# Editing a minibinder against a Thermus SWIM-type domain-containing protein

The target was a SWIM-type domain-containing protein from Thermus.

Target sequence: MPLKERLFQTLSKLEKAKALLGKVHPVAGMDGIFVVESEAQPGKRYLVDLEAETCTCPAYAQGKTRPCKHQVAVVLSLWLREKRERAQARTEARAAERPVA

Starting binder sequence: GGGGDDDDDDEYRFLLRILGLKPDSPDLMAYEVMMEAFLEVIRDLVRDASRRTLRIIARIIRRAIRFVRAQGMRRLYRRYRRILRVVRRRLS

Backbone model:
Amino acid sequence: MPLKERLFQTLSKLEKAKALLGKVHPVAGMDGIFVVESEAQPGKRYLVDLEAETCTCPAYAQGKTRPCKHQVAVVLSLWLREKRERAQARTEARAAERPVA
Amino acid sequence: GGGGDDDDDDEYRFLLRILGLKPDSPDLMAYEVMMEAFLEVIRDLVRDASRRTLRIIARIIRRAIRFVRAQGMRRLYRRYRRILRVVRRRLS
């Protein structure tokens, strides 16, 4: 596959995953397992397993799209959460610093 | 235990406190309530899953069984084992 097509496919997948960011839900006690709401079928939900690198959606199961947009959305959700937490920790550390004379 | 990290949870609660926010019980909901809700997600997926998808779900169910057993959730343990048997029967 030519580079241009690979890049556009990646960008398209990222755009679809951005639409899913509010629909990613961790499962407490099940590290690395996430529930992702379907965009196409309201009420339908899929499971992403980061450790096994799997998703229960049809696109992944058929092998046509890997990683699928649901897997990408999970990874993006974790990355954004980590960045937010690091930024909050830096703000807290700076606020706790003593003034210099 | 097999659950989330205690250090991360403690740090999250500390951040909420210094920000003037309080921890929300639904955000820190008991594992038993979460695993009941998770079982319903699994049941929905199993209802119309292909064989390939059922293999993926079975792997996740086995992890859920390990977790609920470790937590002493005997009723949920039996329910997760029951759905695993359903999945295995469809894969046979």

All structures and binding outcomes here were computed, and none was measured.

## Helix 3 and the adjoining end of helix 2

Given R59W, the model expected greatly diminished binding. In helix 3 of the binder, R59 had rested against target A52, whereas the tryptophan candidate could not be placed reliably on the target. A bulky, neutral ring may have been a poor substitute for a flexible cation near the target's acidic D49 and E51.

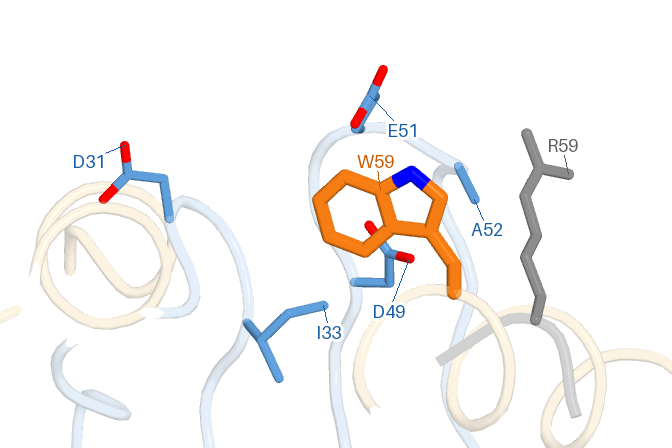
R59W, overlaid on the earlier pose near target D31, I33, D49, E51 and A52, with the old side chain gray, the new one orange and target residues blue. In every panel, a dashed line is a polar contact in that particular model; the text follows the consensus of the predictions, so the two can differ.

When T53N was made in the starting binder, predicted binding fell steeply. T53, also in helix 3, had packed against target T56, and with asparagine no dependable complex emerged. The site perhaps needed the compact, branched shape of threonine.

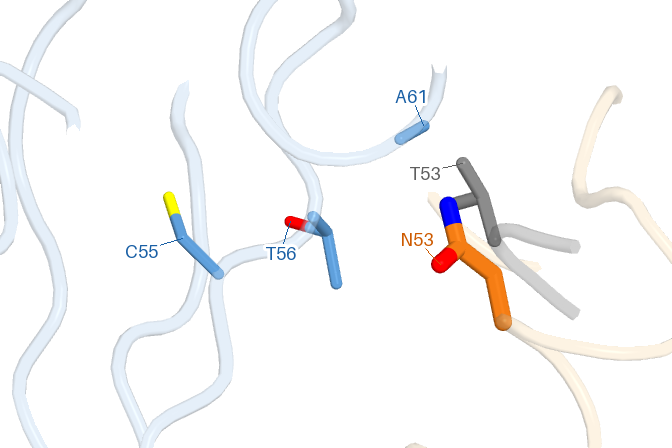
T53N beside target C55, T56 and A61.

Judged against the parent sequence, still the starting design, D48I conferred much weaker predicted binding. D48 in helix 2 had no persistent target partner, and the candidate's placement was uncertain, so the contacts did not explain the loss. Removing a negative charge near target K44 was one possible cause.

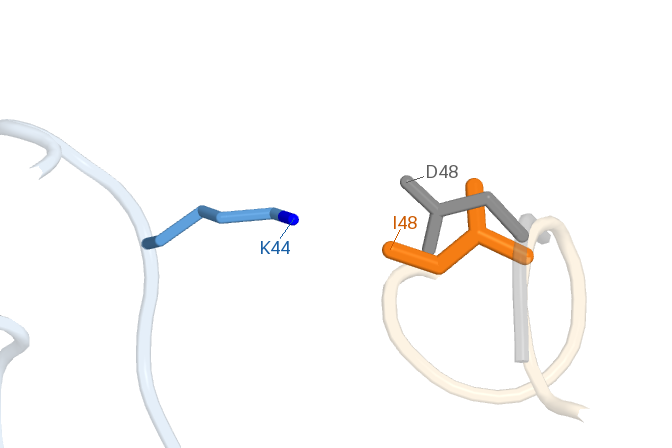
D48I with target K44.

## The long loop and its flanking helices

With D24P, the model expected improved binding, and this candidate became the parent sequence. Neither residue made lasting contact with the target from this position in the loop between helices 1 and 2. The binder shifted, and its M34 lost contact with target V27. Proline restricts the backbone, so the benefit may have come from the loop's shape.

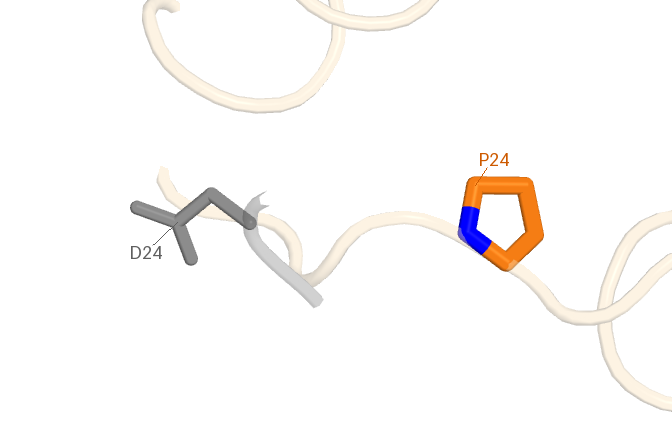
D24P, with the old binder overlaid on the new pose and no target residue near enough to draw.

When Y31A+R52Q was introduced, predicted binding went up again, and both edits were carried forward. In the loop, Y31 had lain against target A28 and G29, contacts that alanine gave up. In helix 3, Q52 still packed against target A61 but lacked the arginine's hydrogen bond to its backbone. These losses did not account for a gain. The accompanying change of pose might have, but neither edit could be credited alone.

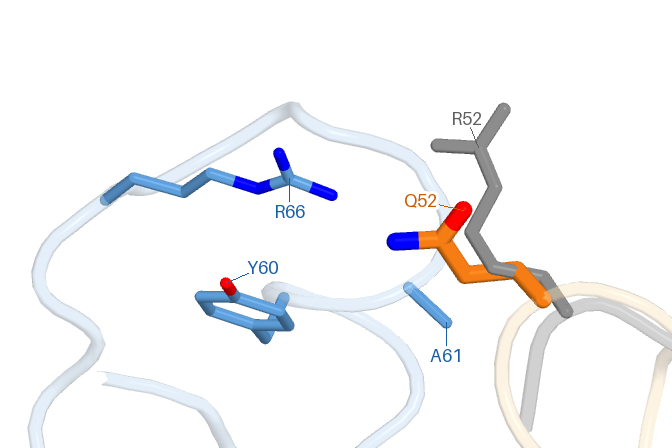
R52Q near target Y60, A61 and R66.

Compared with this new parent sequence, D5G conferred essentially no change in predicted binding and was not kept. D5 in helix 1 had been free of the target. Glycine just grazed target R94, and binder D8 gained contact with target A87, but these peripheral additions apparently counted for little.

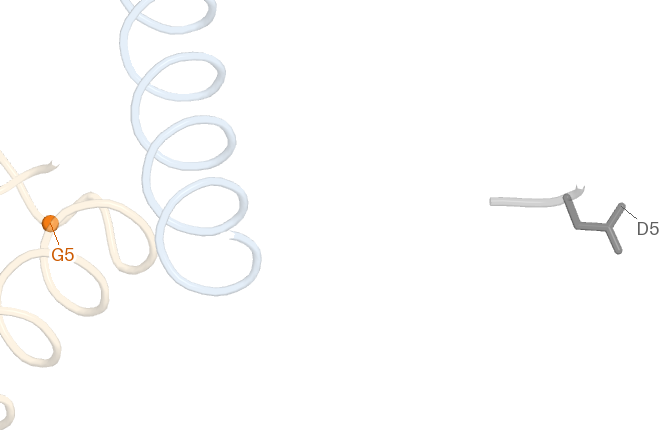
D5G, with the old binder superposed on the new pose and no target residue within drawing range.

Given F38L+V41A, the model expected about the same binding, so the parent sequence stood. In helix 2, F38 had covered a hydrophobic patch formed by target V27, M30, I33, V35 and L47, of which leucine reached only M30 and L47. A41 kept the valine's contact with target R45 but lost L47. The binder moved, which may have compensated for the smaller nonpolar side chains.

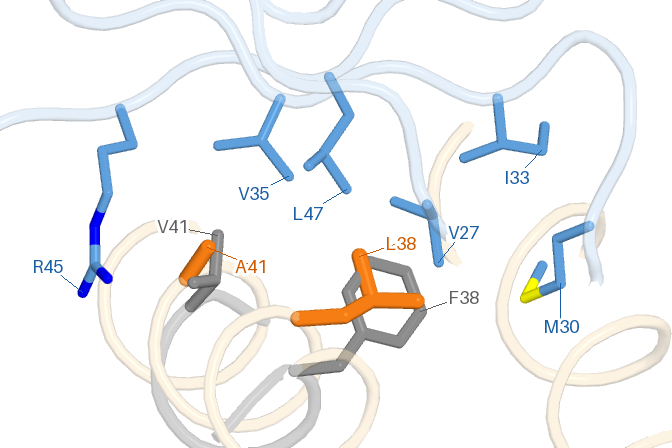
F38L+V41A against target V27, M30, I33, V35, R45 and L47.

When P24D restored the original aspartate, predicted binding went down, and proline stayed. Position 24 again had no regular target partner, yet the pose changed and binder M35 came away from target M30. Proline had now been preferred in two sequence backgrounds, supporting an indirect role through the loop's conformation.

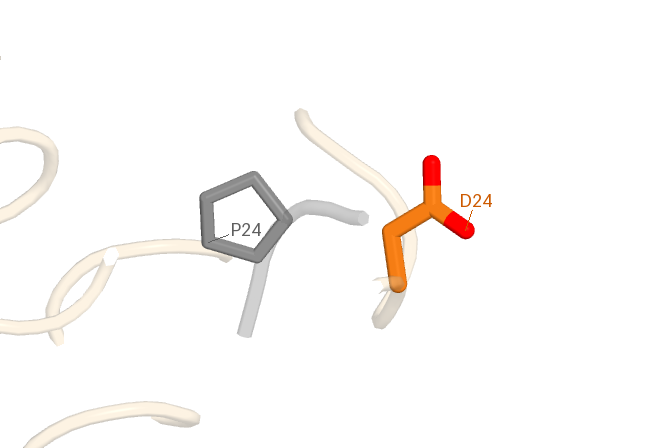
P24D, with the old binder laid over the new pose and no target residue close enough to show.

Relative to the parent sequence, I18V made no appreciable difference to predicted binding and was set aside. Neither side chain engaged the target from helix 1, so trimming a methylene group there probably left the interface undisturbed.

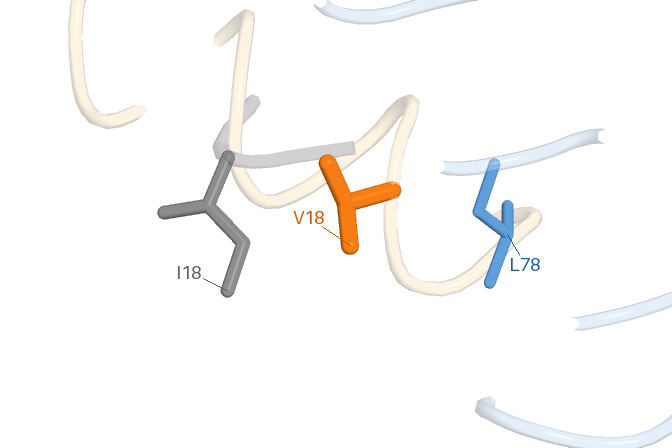
I18V near target L78, with the old binder overlaid on the new pose.

## The contact face of helices 2 and 3

For V41D+R63Y, the model expected far weaker binding. Binder R63 had packed against target M30 and I33, hydrogen-bonded to the backbone of D31, and formed salt bridges with D49 and E51. Tyrosine managed only the I33 contact and a hydrogen bond to E51. In helix 2, D41 added a salt bridge to its neighbour, target R45, but lost the valine's contact with L47. Removing the arginine's charge and placing a carboxylate beside the hydrophobic patch were both plausible costs, which this candidate could not separate.

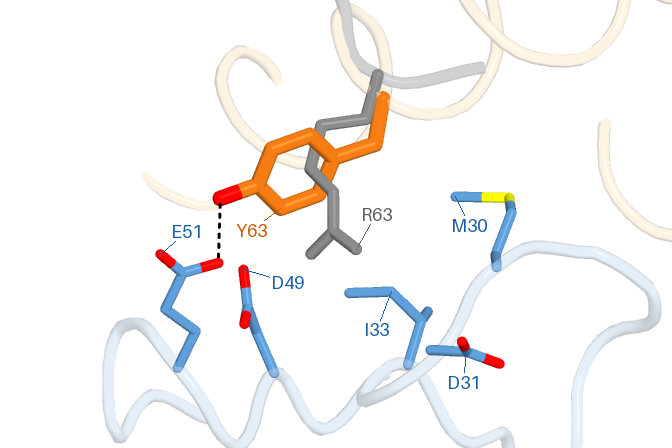
R63Y among target M30, D31, I33, D49 and E51.

With T53V in the binder, predicted binding dropped sharply. Valine packed against target T56 as threonine had, so the contacts offered no explanation. Valine preserves the branching but lacks the hydroxyl, while the asparagine tried earlier is polar but differently shaped. Together they suggested that the position needed both the shape and the polarity of threonine.

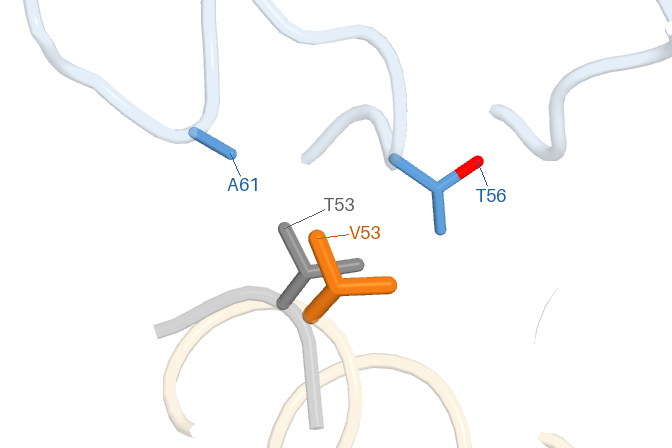
T53V beside target T56 and A61.

Judged against the parent sequence, L45A left predicted binding about level and was not adopted. L45 in helix 2 had sat against target Y46, L47 and T56, whereas alanine only brushed L47. As the binder resettled, its V41 reached target V35, its D44 formed a salt bridge with target R45, and its I57 met target T56. These gains may have offset the missing leucine.

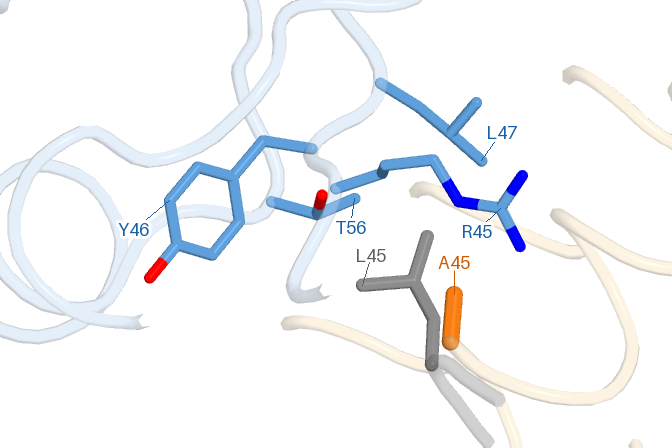
L45A facing target R45, Y46, L47 and T56.

## Helix 1, the loop and the interface margins

Given L19M, the model expected essentially unaltered binding, and leucine was retained. L19 in helix 1 had made no sustained contact, while methionine reached target S77 and R81 in a shifted pose that also brought binder L15 onto target L80. Touching more of this target helix was evidently not sufficient for a gain.

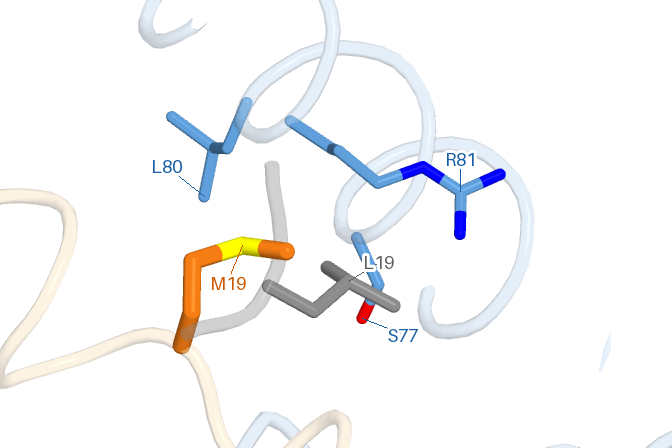
L19M near target S77, L80 and R81, with the old binder superposed on the new pose.

When E11K+Q52L was made, predicted binding fell a long way. Position 11 in helix 1 had no stable target partner with either charge. In helix 3, L52 only skimmed target A61, where glutamine had packed, and the binder shifted and lost the salt bridge from its R59 to target D49. Either the charge reversal or the loss of a polar side chain at 52 could have been responsible.

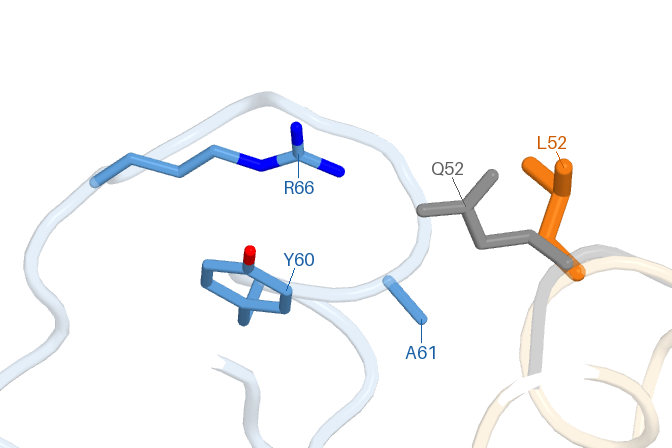
Q52L near target Y60, A61 and R66.

Against the parent sequence, G20Y+M35Y conferred greatly diminished predicted binding. Loop position 20 stayed out of regular contact. In helix 2, Y35 kept the methionine's contact with target M30, adding V27 and a hydrogen bond to the backbone of A28. However, the pose moved, separating binder F38 from target I33, binder Q52 from target A61, and binder R59 from target D49. The local gains seemed to come at the wider interface's expense, although replacing a flexible loop glycine might also have done the damage.

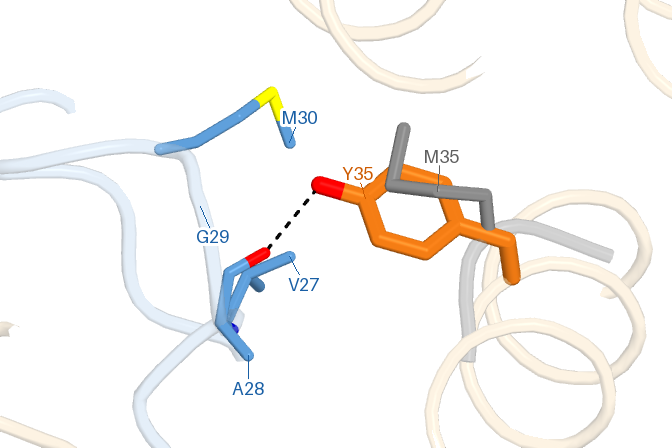
M35Y alongside target V27, A28, G29 and M30.

With M34L, the model expected weaker binding. M34 in the binder's loop had leaned on target A28, which leucine scarcely reached, and in the altered pose binder M35 lost target M30. A branched side chain of similar bulk may have been harder to accommodate than flexible methionine.

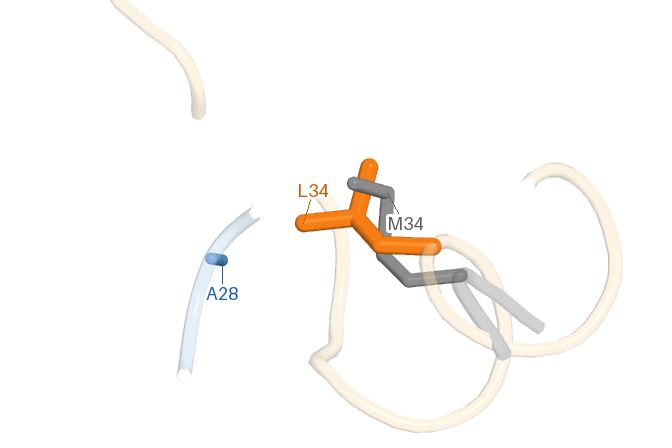
M34L beside target A28.

When L19E was introduced, predicted binding stayed roughly where it was, and the edit was dropped. The pose changed, but glutamate, like leucine, found no consistent target partner. In this parent sequence, position 19 appeared to tolerate charged and nonpolar residues alike.

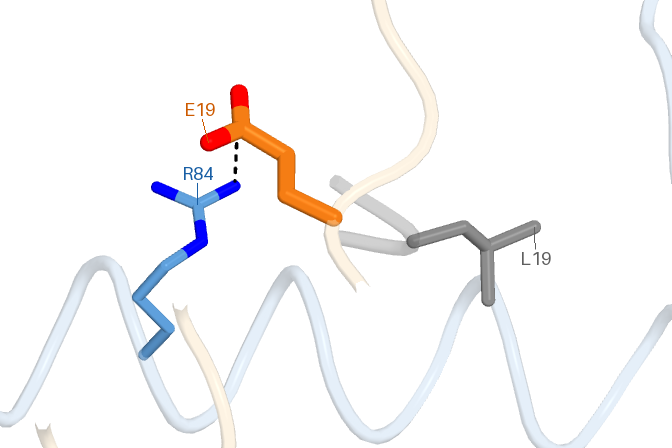
L19E near target R84, with the old binder laid over the new pose.

Compared with the parent sequence, E11D+L21E conferred no clear change in predicted binding and was not taken forward. Neither position 11 in helix 1 nor position 21 in the loop held on to the target before or after, which fitted the neutral result despite some movement of the binder.

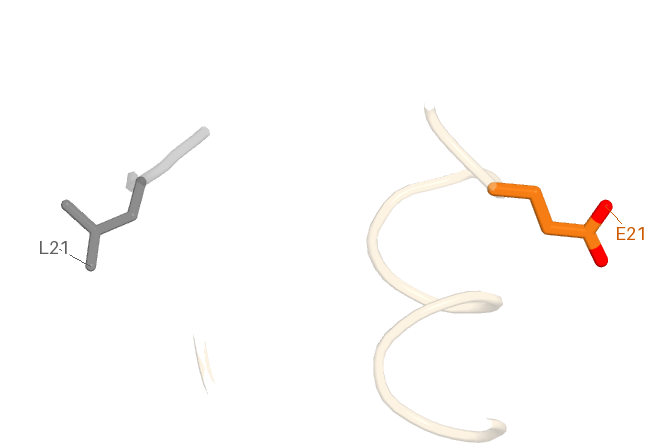
L21E, with the old binder overlaid on the new pose and no target residue near enough to appear.

Given M34S, the model expected greatly improved binding, and the edit was kept. Serine made only glancing contact with target A28, where methionine had packed, so the benefit probably arose elsewhere. In the new pose, binder Y12 met target A87, binder D27 formed a salt bridge with target R81, and binder L28 packed against target L21. The bridge from binder R59 to target D49 was lost. Leucine had also loosened the A28 contact, with the opposite outcome, which suggested that serine's small size or polarity let the loop and helix 1 settle more favorably.

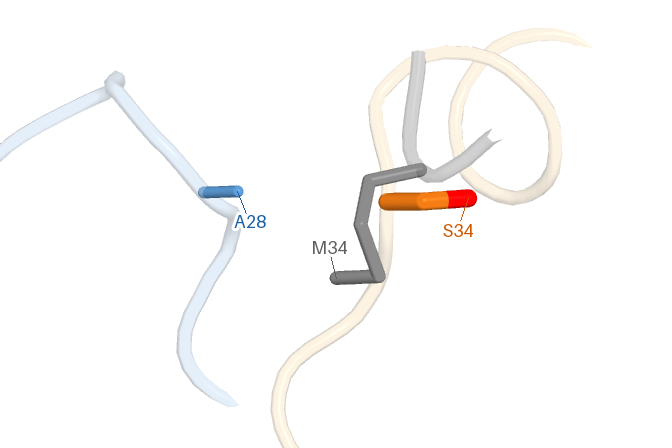
M34S beside target A28.

## The assembled interface

The best design overall carried D24P+Y31A+M34S+R52Q. It was predicted to bind far better than the starting binder, and its interface was modelled with confidence.

Final binder sequence: GGGGDDDDDDEYRFLLRILGLKPPSPDLMAAEVSMEAFLEVIRDLVRDASRQTLRIIARIIRRAIRFVRAQGMRRLYRRYRRILRVVRRRLS

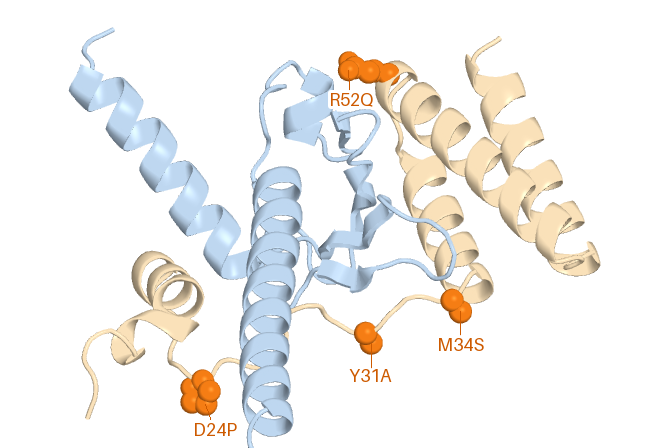
The whole final complex, with the target pale blue, the binder pale orange and the side chains that differ from the start as orange spheres.

## What this target wants from a binder

The predictions favored nonpolar cover for target V27, M30, I33, V35 and L47, supplied by binder M35, F38, V41, L45 and I60. Smaller nonpolar residues were tolerated at 38 and 41 together, and separately at 45. Helix 3 appeared less forgiving. The model preferred threonine at 53, against target T56, and arginine over tryptophan at 59. Binder R63 suited the target's D31 backbone and acidic D49, although it was never edited alone. In helix 2, aspartate was favored at 48, where it ultimately formed a salt bridge with target K44.

In the loop, the predictions favored proline at 24 and a small polar serine at 34, with A31 supported only jointly with Q52. In the final model, binder residues 28 to 33 ran along target residues 22 to 28 through backbone hydrogen bonds, and binder M29 nestled among target V24, P26, F34 and L78. Binder L15 and L19 offered hydrophobic contact around target L80, while the binder's acidic E11 and D27 paired with target K83 and R81, respectively.

The predictions argued against asparagine or valine at binder position 53, isoleucine at 48, tryptophan at 59, leucine at 34 and aspartate at 24, as well as the pairs V41D+R63Y, E11K+Q52L and G20Y+M35Y. Extra contacts at an edited side chain were a poor guide. The model favored keeping the polar residues around the hydrophobic patch and giving the loop a shape that could lie along the target.